The target is a DUF192 domain-containing protein from Bacillales. Its site consists mostly of loops rich in aromatic and other nonpolar residues, along with part of a helix and a strand. The binder is a nanobody (VHH) that meets this surface with all three of its CDR loops.

Target sequence: MNRVKTKLIYIISGNRETRLTVQVADTQEKIEKGLMLIEKLPENEGMLFVFSRKIFGGFWMKDTVIPLSIAFLDSDGEILNILDMEPCKGDECPIYYPKCFYRYAIEVNIGWFEKNQIKEGDYVKFN

Starting nanobody: QVQLQESGGGLVQAGGSLRLSCAASGRDDPPILMGWYRQAPGKEREFVATINVYGDTDYADSVKGRFTISRDNAKNTVYLQMNSLKPEDTAVYYCAADYEVGVGFANYLGPDFEYWGQGTQVTVSS

Predicted starting complex, target first:
């Protein structure tokens, strides 16, 4: 596995900025793969999911072997919903649904948003 | 065995209103996502409006402010209130529903809803 396109993003919480380096999933193939089979995700790294339009859909953790937190963002980059998701074993994996339609999603190690005091209503700057 | 049955289509003068209904049967639980699509002769099926089980909505730009989607989860029914109708709104209107919508599932972005109704004709005369 060579090259993974990465991007530096900034999460704005009041007067604070938090940096996160993300792999970008902006095709159906990359979105479906997500972080499957990744055994280790560095602390300040994650994955940014980019949808071509506002959508509604849940995430599942099939073949994802590390626990993750996910933030769902509107078109302006505002964090609408944050959920924690557990690794899934076997054939029956729950789907984690946000409450709202969204344009982007960010996956990180579980608890990373809380550790960085990031919450719903904070927003992401895309550059 | 899930079936979607549309009703409420018909002929209406420009500027008029219609209300479409679509009832989902075959399961007791409500669909997680329901929507309306339309197809005019010779054109591709196009998105009109969607509503999730929590009541959040999305609309095509061409219908914003004129159409309102709503749902009654107790009846597993979705509605489309269409006001200020234009001849350009003439189409067969299709109800669509999904009971699971996952980002890891194929075709979650497209018009590939799990279930579709047979359609109801809306004709707007000038």
């Amino acid at each position: 596995m060579n090259r993974v396109k990465t991007k530096l993003i900034y999460i704005i919480s009041g007067n604070r900025e938090t940096r996160l380096t993300v792999q970008v999933a902006d095709t159906q193939e990359k979105i479906e793969k997500g972080l499957m089979l990744i055994e280790k995700l560095p602390e300040n790294e994650g994955m940014l999911f980019v949808f071509s339009r506002k959508i509604f859909g849940g995430f599942w953790m099939k073949d994802t072997v590390i626990p993750l937190s996910i933030a769902f963002l509107d078109s302006d980059g505002e964090i609408l919903n944050i959920l924690d998701m557990e690794p899934c074993k076997g054939d029956e994996c729950p789907i984690y649904y946000p409450k709202c339609f969204y344009r982007y999603a960010i996956e990180v190690n579980i608890g990373w948003f809380e550790k960085n005091q990031i919450k719903e209503g904070d927003y992401v700057k895309f550059n | 065995q899930v079936q979607l049955q549309e009703s409420g289509g018909g002929l209406v003068q420009a500027g008029g209103s219609l209300r479409l209904s679509c009832a989902a049967s075959g399961r007791d639980d409500p669909p997680i996502l329901m929507g309306w699509y339309r197809q005019a002769p010779g054109k591709e099926r196009e998105f009109v409006a969607t509503i999730n089980v929590y009541g959040d909505t999305d609309y095509a730009d061409s219908v914003k402010g004129r159409f309102t989607i709503s749902r009654d989860n107790a009846k597993n029914t979705v509605y489309l209130q269409m006001n200020s109708l234009k001849p350009e709104d003439t189409a067969v209107y299709y109800c669509a529903a999904d009971y699971e919508v996952g980002v890891g599932f194929a075709n979650y972005l497209g018009p590939d809803f799990e279930y579709w109704g047979q359609g109801t004709q809306v004709t707007v005369s000038s």

The structures here are modeled, and every effect on binding is a prediction, not a measurement. Numbering is sequential along each chain and follows no antibody scheme. Each step makes substitutions in the best nanobody so far, called the reference.

## Step 1: Position 99

What does Tyr99Leu in CDR3 do?

The variant is predicted to bind far worse. Tyr99 only grazes target Tyr97, yet with leucine the complex cannot be modeled reliably. So slight a contact does not explain the loss; the ring may help shape CDR3.

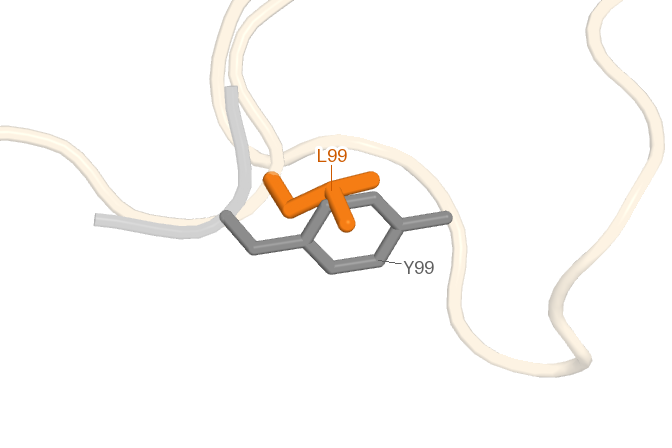
Tyr99Leu is shown with the old side chain gray and the new one orange; target residues, blue in other close-ups, are too distant to appear. The close-ups each come from a single predicted structure, whose polar contacts are dashed; the text goes by what most predictions agree on, which may be fewer bonds.

## Step 2: Position 32

How does Ile32Ala in CDR1 fare?

It is predicted to bind far worse, with no dependable placement on the target. Ile32 rests against target Phe56 and Tyr97, and alanine is probably too short to reach these rings.

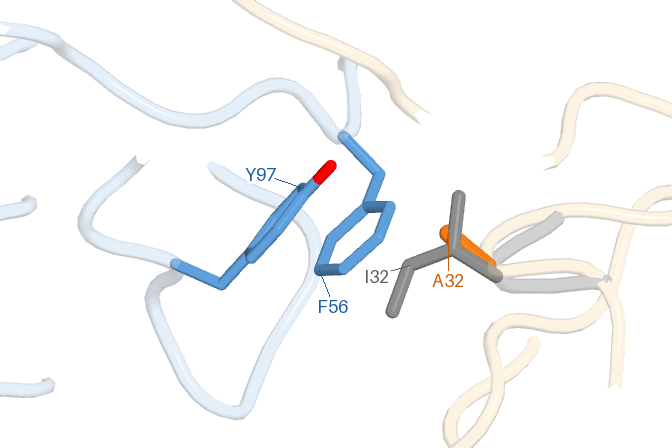
Ile32Ala is shown with target Phe56 and Tyr97.

## Step 3: Positions 56, 103 and 109

What follows from combining Asp56Val, Val103Gln and Leu109Trp?

Predicted binding is far worse, and the bound arrangement is uncertain. In the reference, Asp56 hydrogen-bonds to the backbone of target Phe101, Val103 lies among target Ile31, Phe51 and Phe59, and the Leu109 backbone bonds to target Arg53. Polar glutamine may suit that nonpolar cluster poorly, but no single substitution can be blamed.

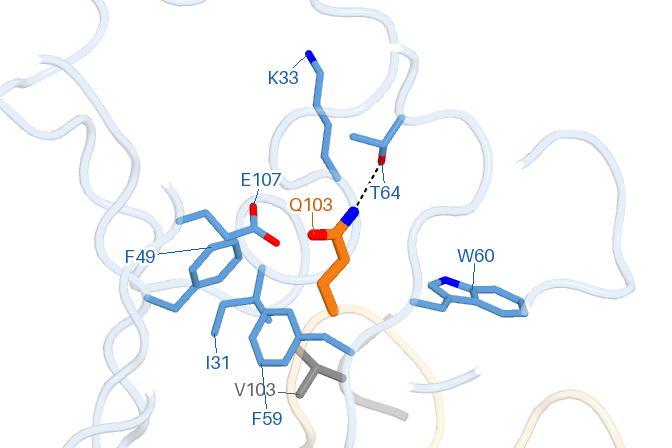
Val103Gln is shown with target residues including Ile31, Phe59 and Trp60.

## Step 4: Position 56

What happens with Asp56Leu alone in CDR2?

This nanobody is predicted to bind far worse and yields no trustworthy complex. Asp56 touches target Cys100 and Phe101 and hydrogen-bonds to the latter's backbone. Leucine's side chain cannot form such a bond, a likely reason for the loss.

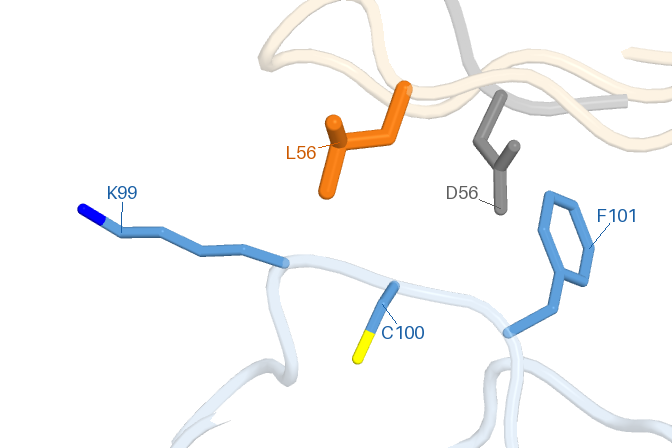
Asp56Leu appears beside target Lys99, Cys100 and Phe101.

## Step 5: Position 52

How does Asn52Met in CDR2 compare?

Binding is predicted to be far worse, with no clear docking position. Asn52 sits against target Phe56 and Phe101 and hydrogen-bonds to the backbone of target Lys99. The longer methionine may not fit this space.

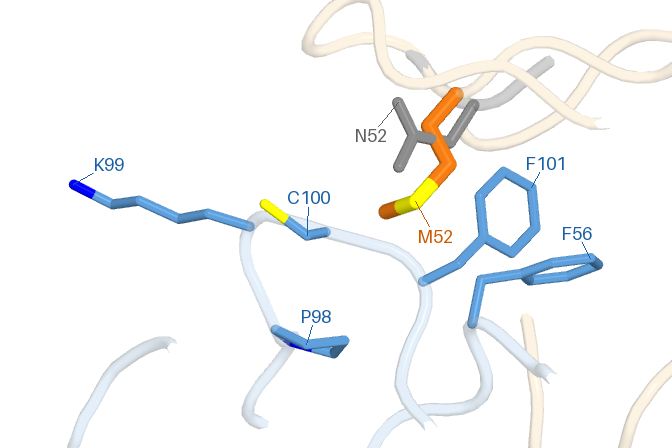
Asn52Met is shown with target Phe56 and Pro98 through Phe101.

## Step 6: Position 33

What is the effect of Leu33Asp in CDR1?

The design is predicted to bind far worse and cannot be placed with confidence. Leu33 contacts target Phe56 and Phe101. A carboxylate there would probably give up water without gaining a polar partner.

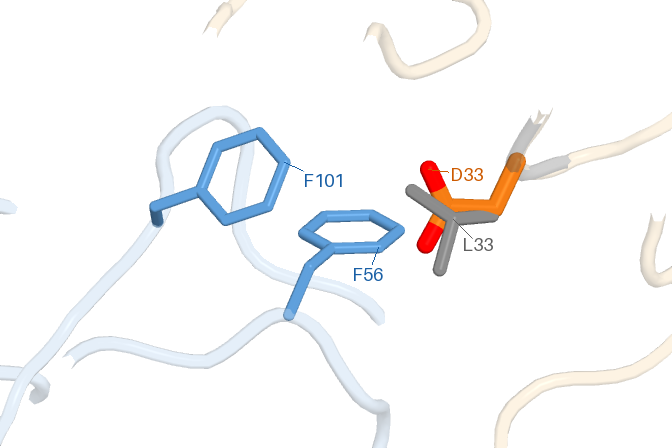
Leu33Asp, laid onto the earlier design's pose, appears with target Phe56 and Phe101.

## Step 7: Positions 52, 54 and 109

What do Asn52Thr, Tyr54Phe and Leu109Ser do together?

The combination is predicted to bind worse. Thr52 still touches target Phe56 and Phe101 but lacks the bond to target Lys99. Phe54 keeps tyrosine's contact with target Phe56 while losing that with Lys99. Ser109 preserves the backbone bond to target Arg53.

Elsewhere, binder Thr50, Phe105 and Tyr108 lose target Phe101, Trp60 and Phe51, respectively. Several small losses may add up.

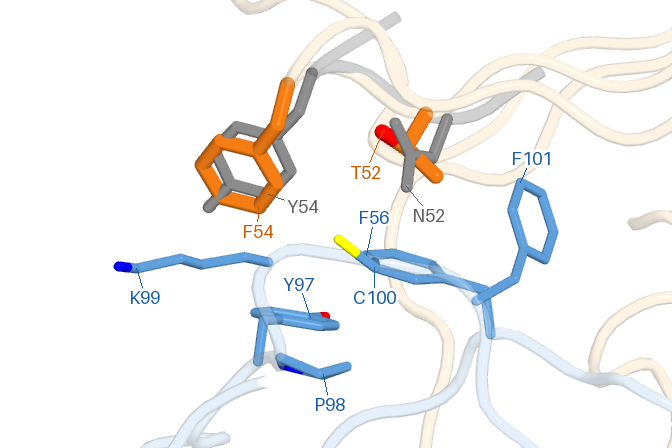
Asn52Thr and Tyr54Phe are shown with target Phe56 and Tyr97 through Phe101.

## Step 8: Position 52

What does Asn52Trp do by itself?

Far worse binding is predicted, and no convincing complex emerges. Tryptophan's double ring probably crowds target Phe56 and Phe101, where the compact asparagine fits.

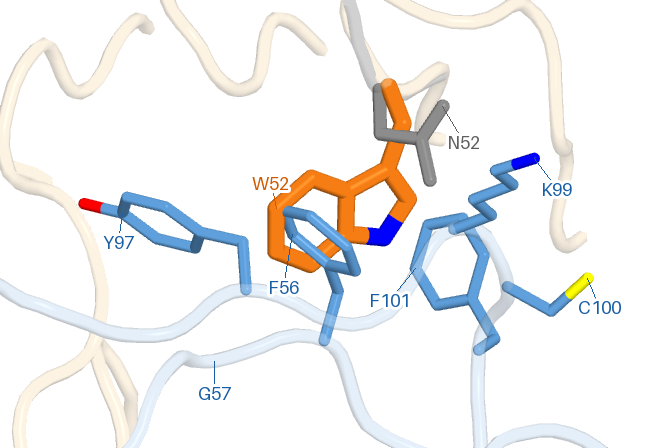
Asn52Trp, laid onto the earlier design's pose, appears with target residues including Phe56, Lys99 and Phe101.

## Step 9: Positions 52, 102 and 105

How does a design with Asn52His, Gly102Ser and Phe105Leu fare?

It is predicted to bind far worse, leaving its contacts unresolved. In the reference, Gly102 brushes target Gly58, and Phe105 lies against target Trp60 and Ile95. Histidine may be too bulky for the space Asn52 occupies, though either CDR3 substitution could contribute.

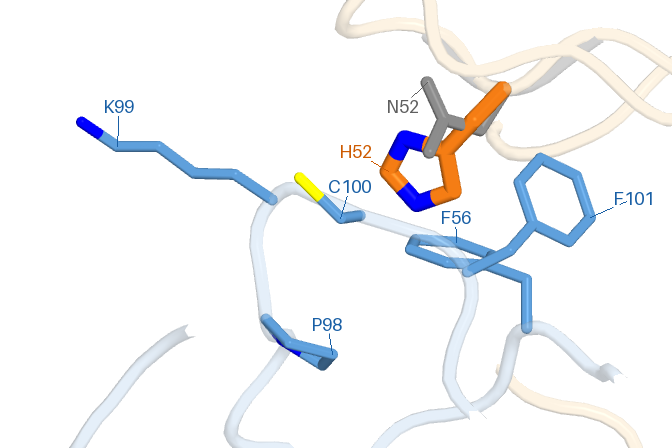
Asn52His, laid onto the earlier design's pose, appears with target Phe56 and Pro98 through Phe101.

## Step 10: Positions 56, 101 and 105

What comes of Asp56Met, Val101Gln and Phe105Tyr?

The prediction is for far worse binding, without a reliable bound structure. Val101 lies against target Gly57, and its backbone bonds to target Gly58 and Tyr97. Glutamine might disturb this close approach, but the effect cannot be separated from removing the Asp56 carboxylate or adding a hydroxyl to Phe105. The starting design remains the reference.

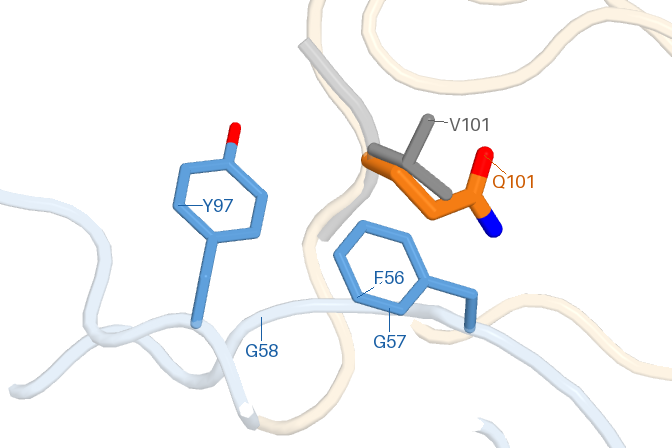
Val101Gln is shown with target Phe56, Gly57, Gly58 and Tyr97.

## Step 11: Position 108

What is the effect of Tyr108Val in CDR3?

The variant is predicted to bind better and becomes the reference. Tyr108 touches target Phe51 and Ile55, whereas valine makes no lasting target contact. The contacts do not explain this gain.

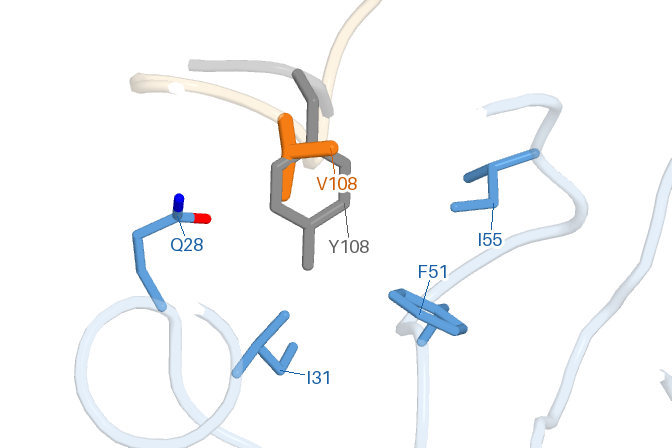
Tyr108Val appears with target Gln28, Ile31, Phe51 and Ile55.

## Step 12: Positions 99, 102 and 103

What happens on adding Tyr99Val, Gly102His and Val103Leu?

This design is predicted to bind far worse and is set aside. His102 reaches target Trp60 and Ile95. Leu103 keeps valine's contacts, adding target Ile31 and a bond from its own backbone to target Gln28. However, binder Phe105 loses target Ile95, and Val99 loses tyrosine's faint touch on target Tyr97.

The added contacts do not account for the outcome. Removing Tyr99 is a plausible cause given step 1, but is not isolated here.

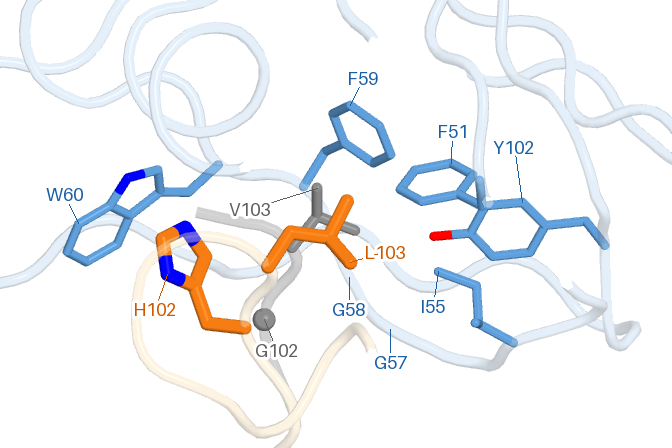
Val103Leu and Gly102His are shown with target residues including Phe51, Gly58, Phe59 and Trp60.

## Step 13: Positions 102, 105 and 108

What do Gly102Val, Phe105Glu and Val108Tyr do together?

Better binding is predicted, and all three pass into the reference. Val102 settles against target Trp60 and Ile95, which glycine does not reach. Glu105 retains only Trp60 of that pair. The restored Tyr108 meets target Phe51 and Ile55, and both touches and hydrogen-bonds to target Gln28. Binder Leu33 also regains target Phe56.

Valine may take over nonpolar packing from Phe105, but the credit belongs to the set.

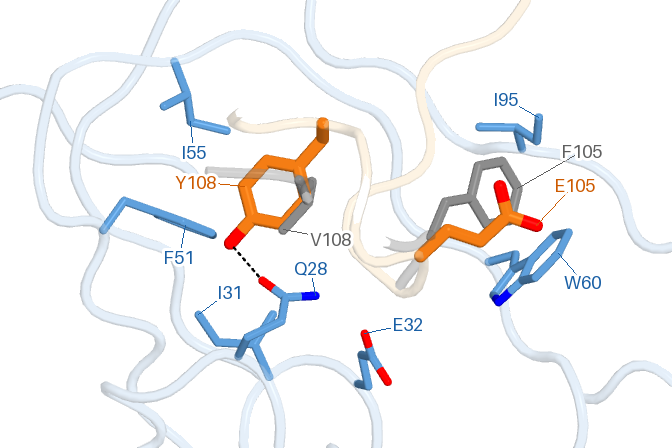
Val108Tyr and Phe105Glu appear with target residues including Gln28, Phe51, Ile55 and Trp60.

## Step 14: Position 111

How does Pro111Asp in CDR3 compare?

The nanobody is predicted to bind better, so Asp111 is carried forward. Proline has no persistent target contact, while aspartate just reaches target Arg53. Binder Tyr54 gains contact with target Phe56, although binder Glu105 now sits near the like-charged target Glu32. Attraction to the arginine or a freer loop backbone could explain the gain.

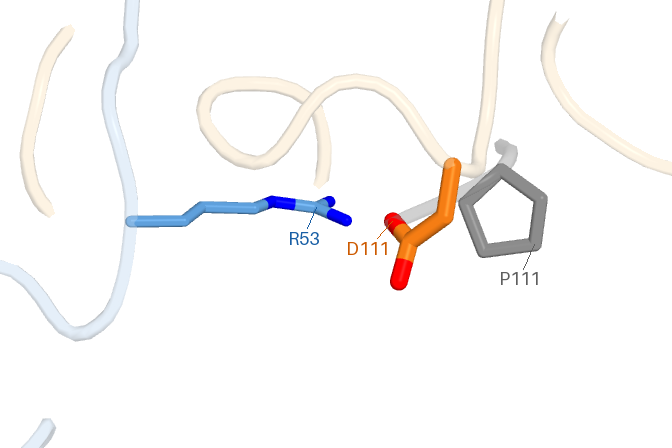
Pro111Asp is shown with target Arg53.

## Step 15: Position 52

What does Asn52Ile do?

Predicted binding is about the same, and the reference keeps asparagine. Isoleucine gives up the backbone bond to target Lys99 but lies against target Phe56, Lys99, Cys100 and Phe101. Binder Leu33 and Tyr54 lose target Phe56, and binder Tyr108 stops packing against target Gln28.

The hydrogen bond thus seems dispensable in this background. Compact, branched isoleucine may compensate by fitting where longer or ring-bearing side chains do not.

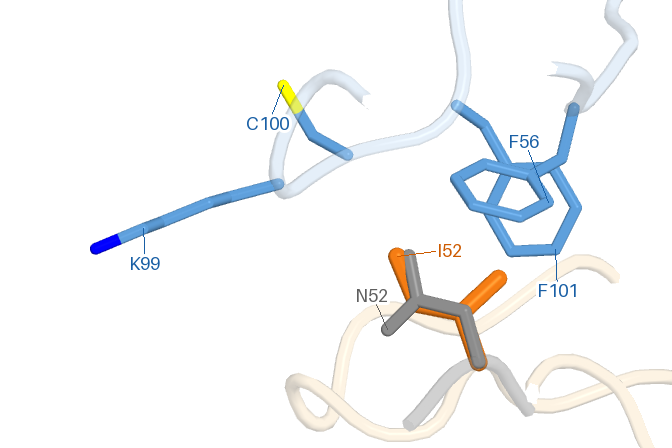
Asn52Ile appears with target Phe56, Lys99, Cys100 and Phe101.

## Step 16: Position 102

What follows from Val102Leu?

The variant is predicted to bind about equally well, so valine stays. Leucine keeps target Trp60 and Ile95 and adds target Phe59, while binder Tyr108 loses its packing against target Gln28. The patch appears to accept either aliphatic side chain.

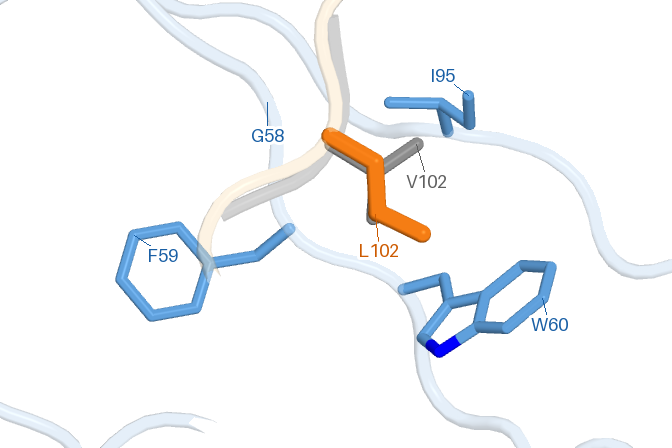
Val102Leu is shown with target Gly58, Phe59, Trp60 and Ile95.

## The best design

The design from step 14 ranks highest and is predicted to bind far better than the start, with a confidently modeled interface. It differs from the start by Gly102Val, Phe105Glu and Pro111Asp.

Its sequence: QVQLQESGGGLVQAGGSLRLSCAASGRDDPPILMGWYRQAPGKEREFVATINVYGDTDYADSVKGRFTISRDNAKNTVYLQMNSLKPEDTAVYYCAADYEVVVGEANYLGDDFEYWGQGTQVTVSS

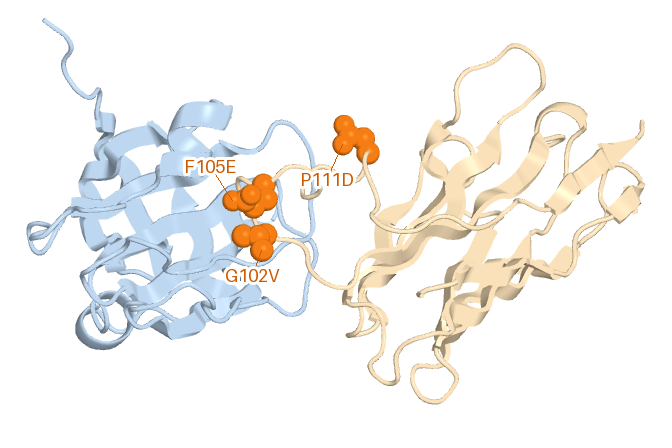
The whole complex shows the target in pale blue and the nanobody in pale orange, with side chains that differ from the start as orange spheres.

## What the predictions favor

Around target Phe56, Tyr97 and Phe101, the predictions favor sizable aliphatic side chains at binder Ile32 and Leu33, asparagine or isoleucine at 52, and a hydrogen-bonding aspartate at 56. Binder Thr50 and Tyr54 add packing, and binder Asp58 forms a salt bridge with target Lys54, though none of these three is tested alone.

In CDR3, they favor Val101 and Val103, whose backbones pair with target Gly58, and valine or leucine at 102 against target Trp60 and Ile95. Binder Tyr99 and Asp111 are preferred despite little direct contact. Glu105 and Tyr108 are supported only in combination, and valine is preferred at 108 in the starting background.

The substitutions to avoid, by these predictions, are alanine at 32, a negative charge at 33, long or ring-bearing side chains at 52, nonpolar ones at 56, and aliphatic replacements for Tyr99.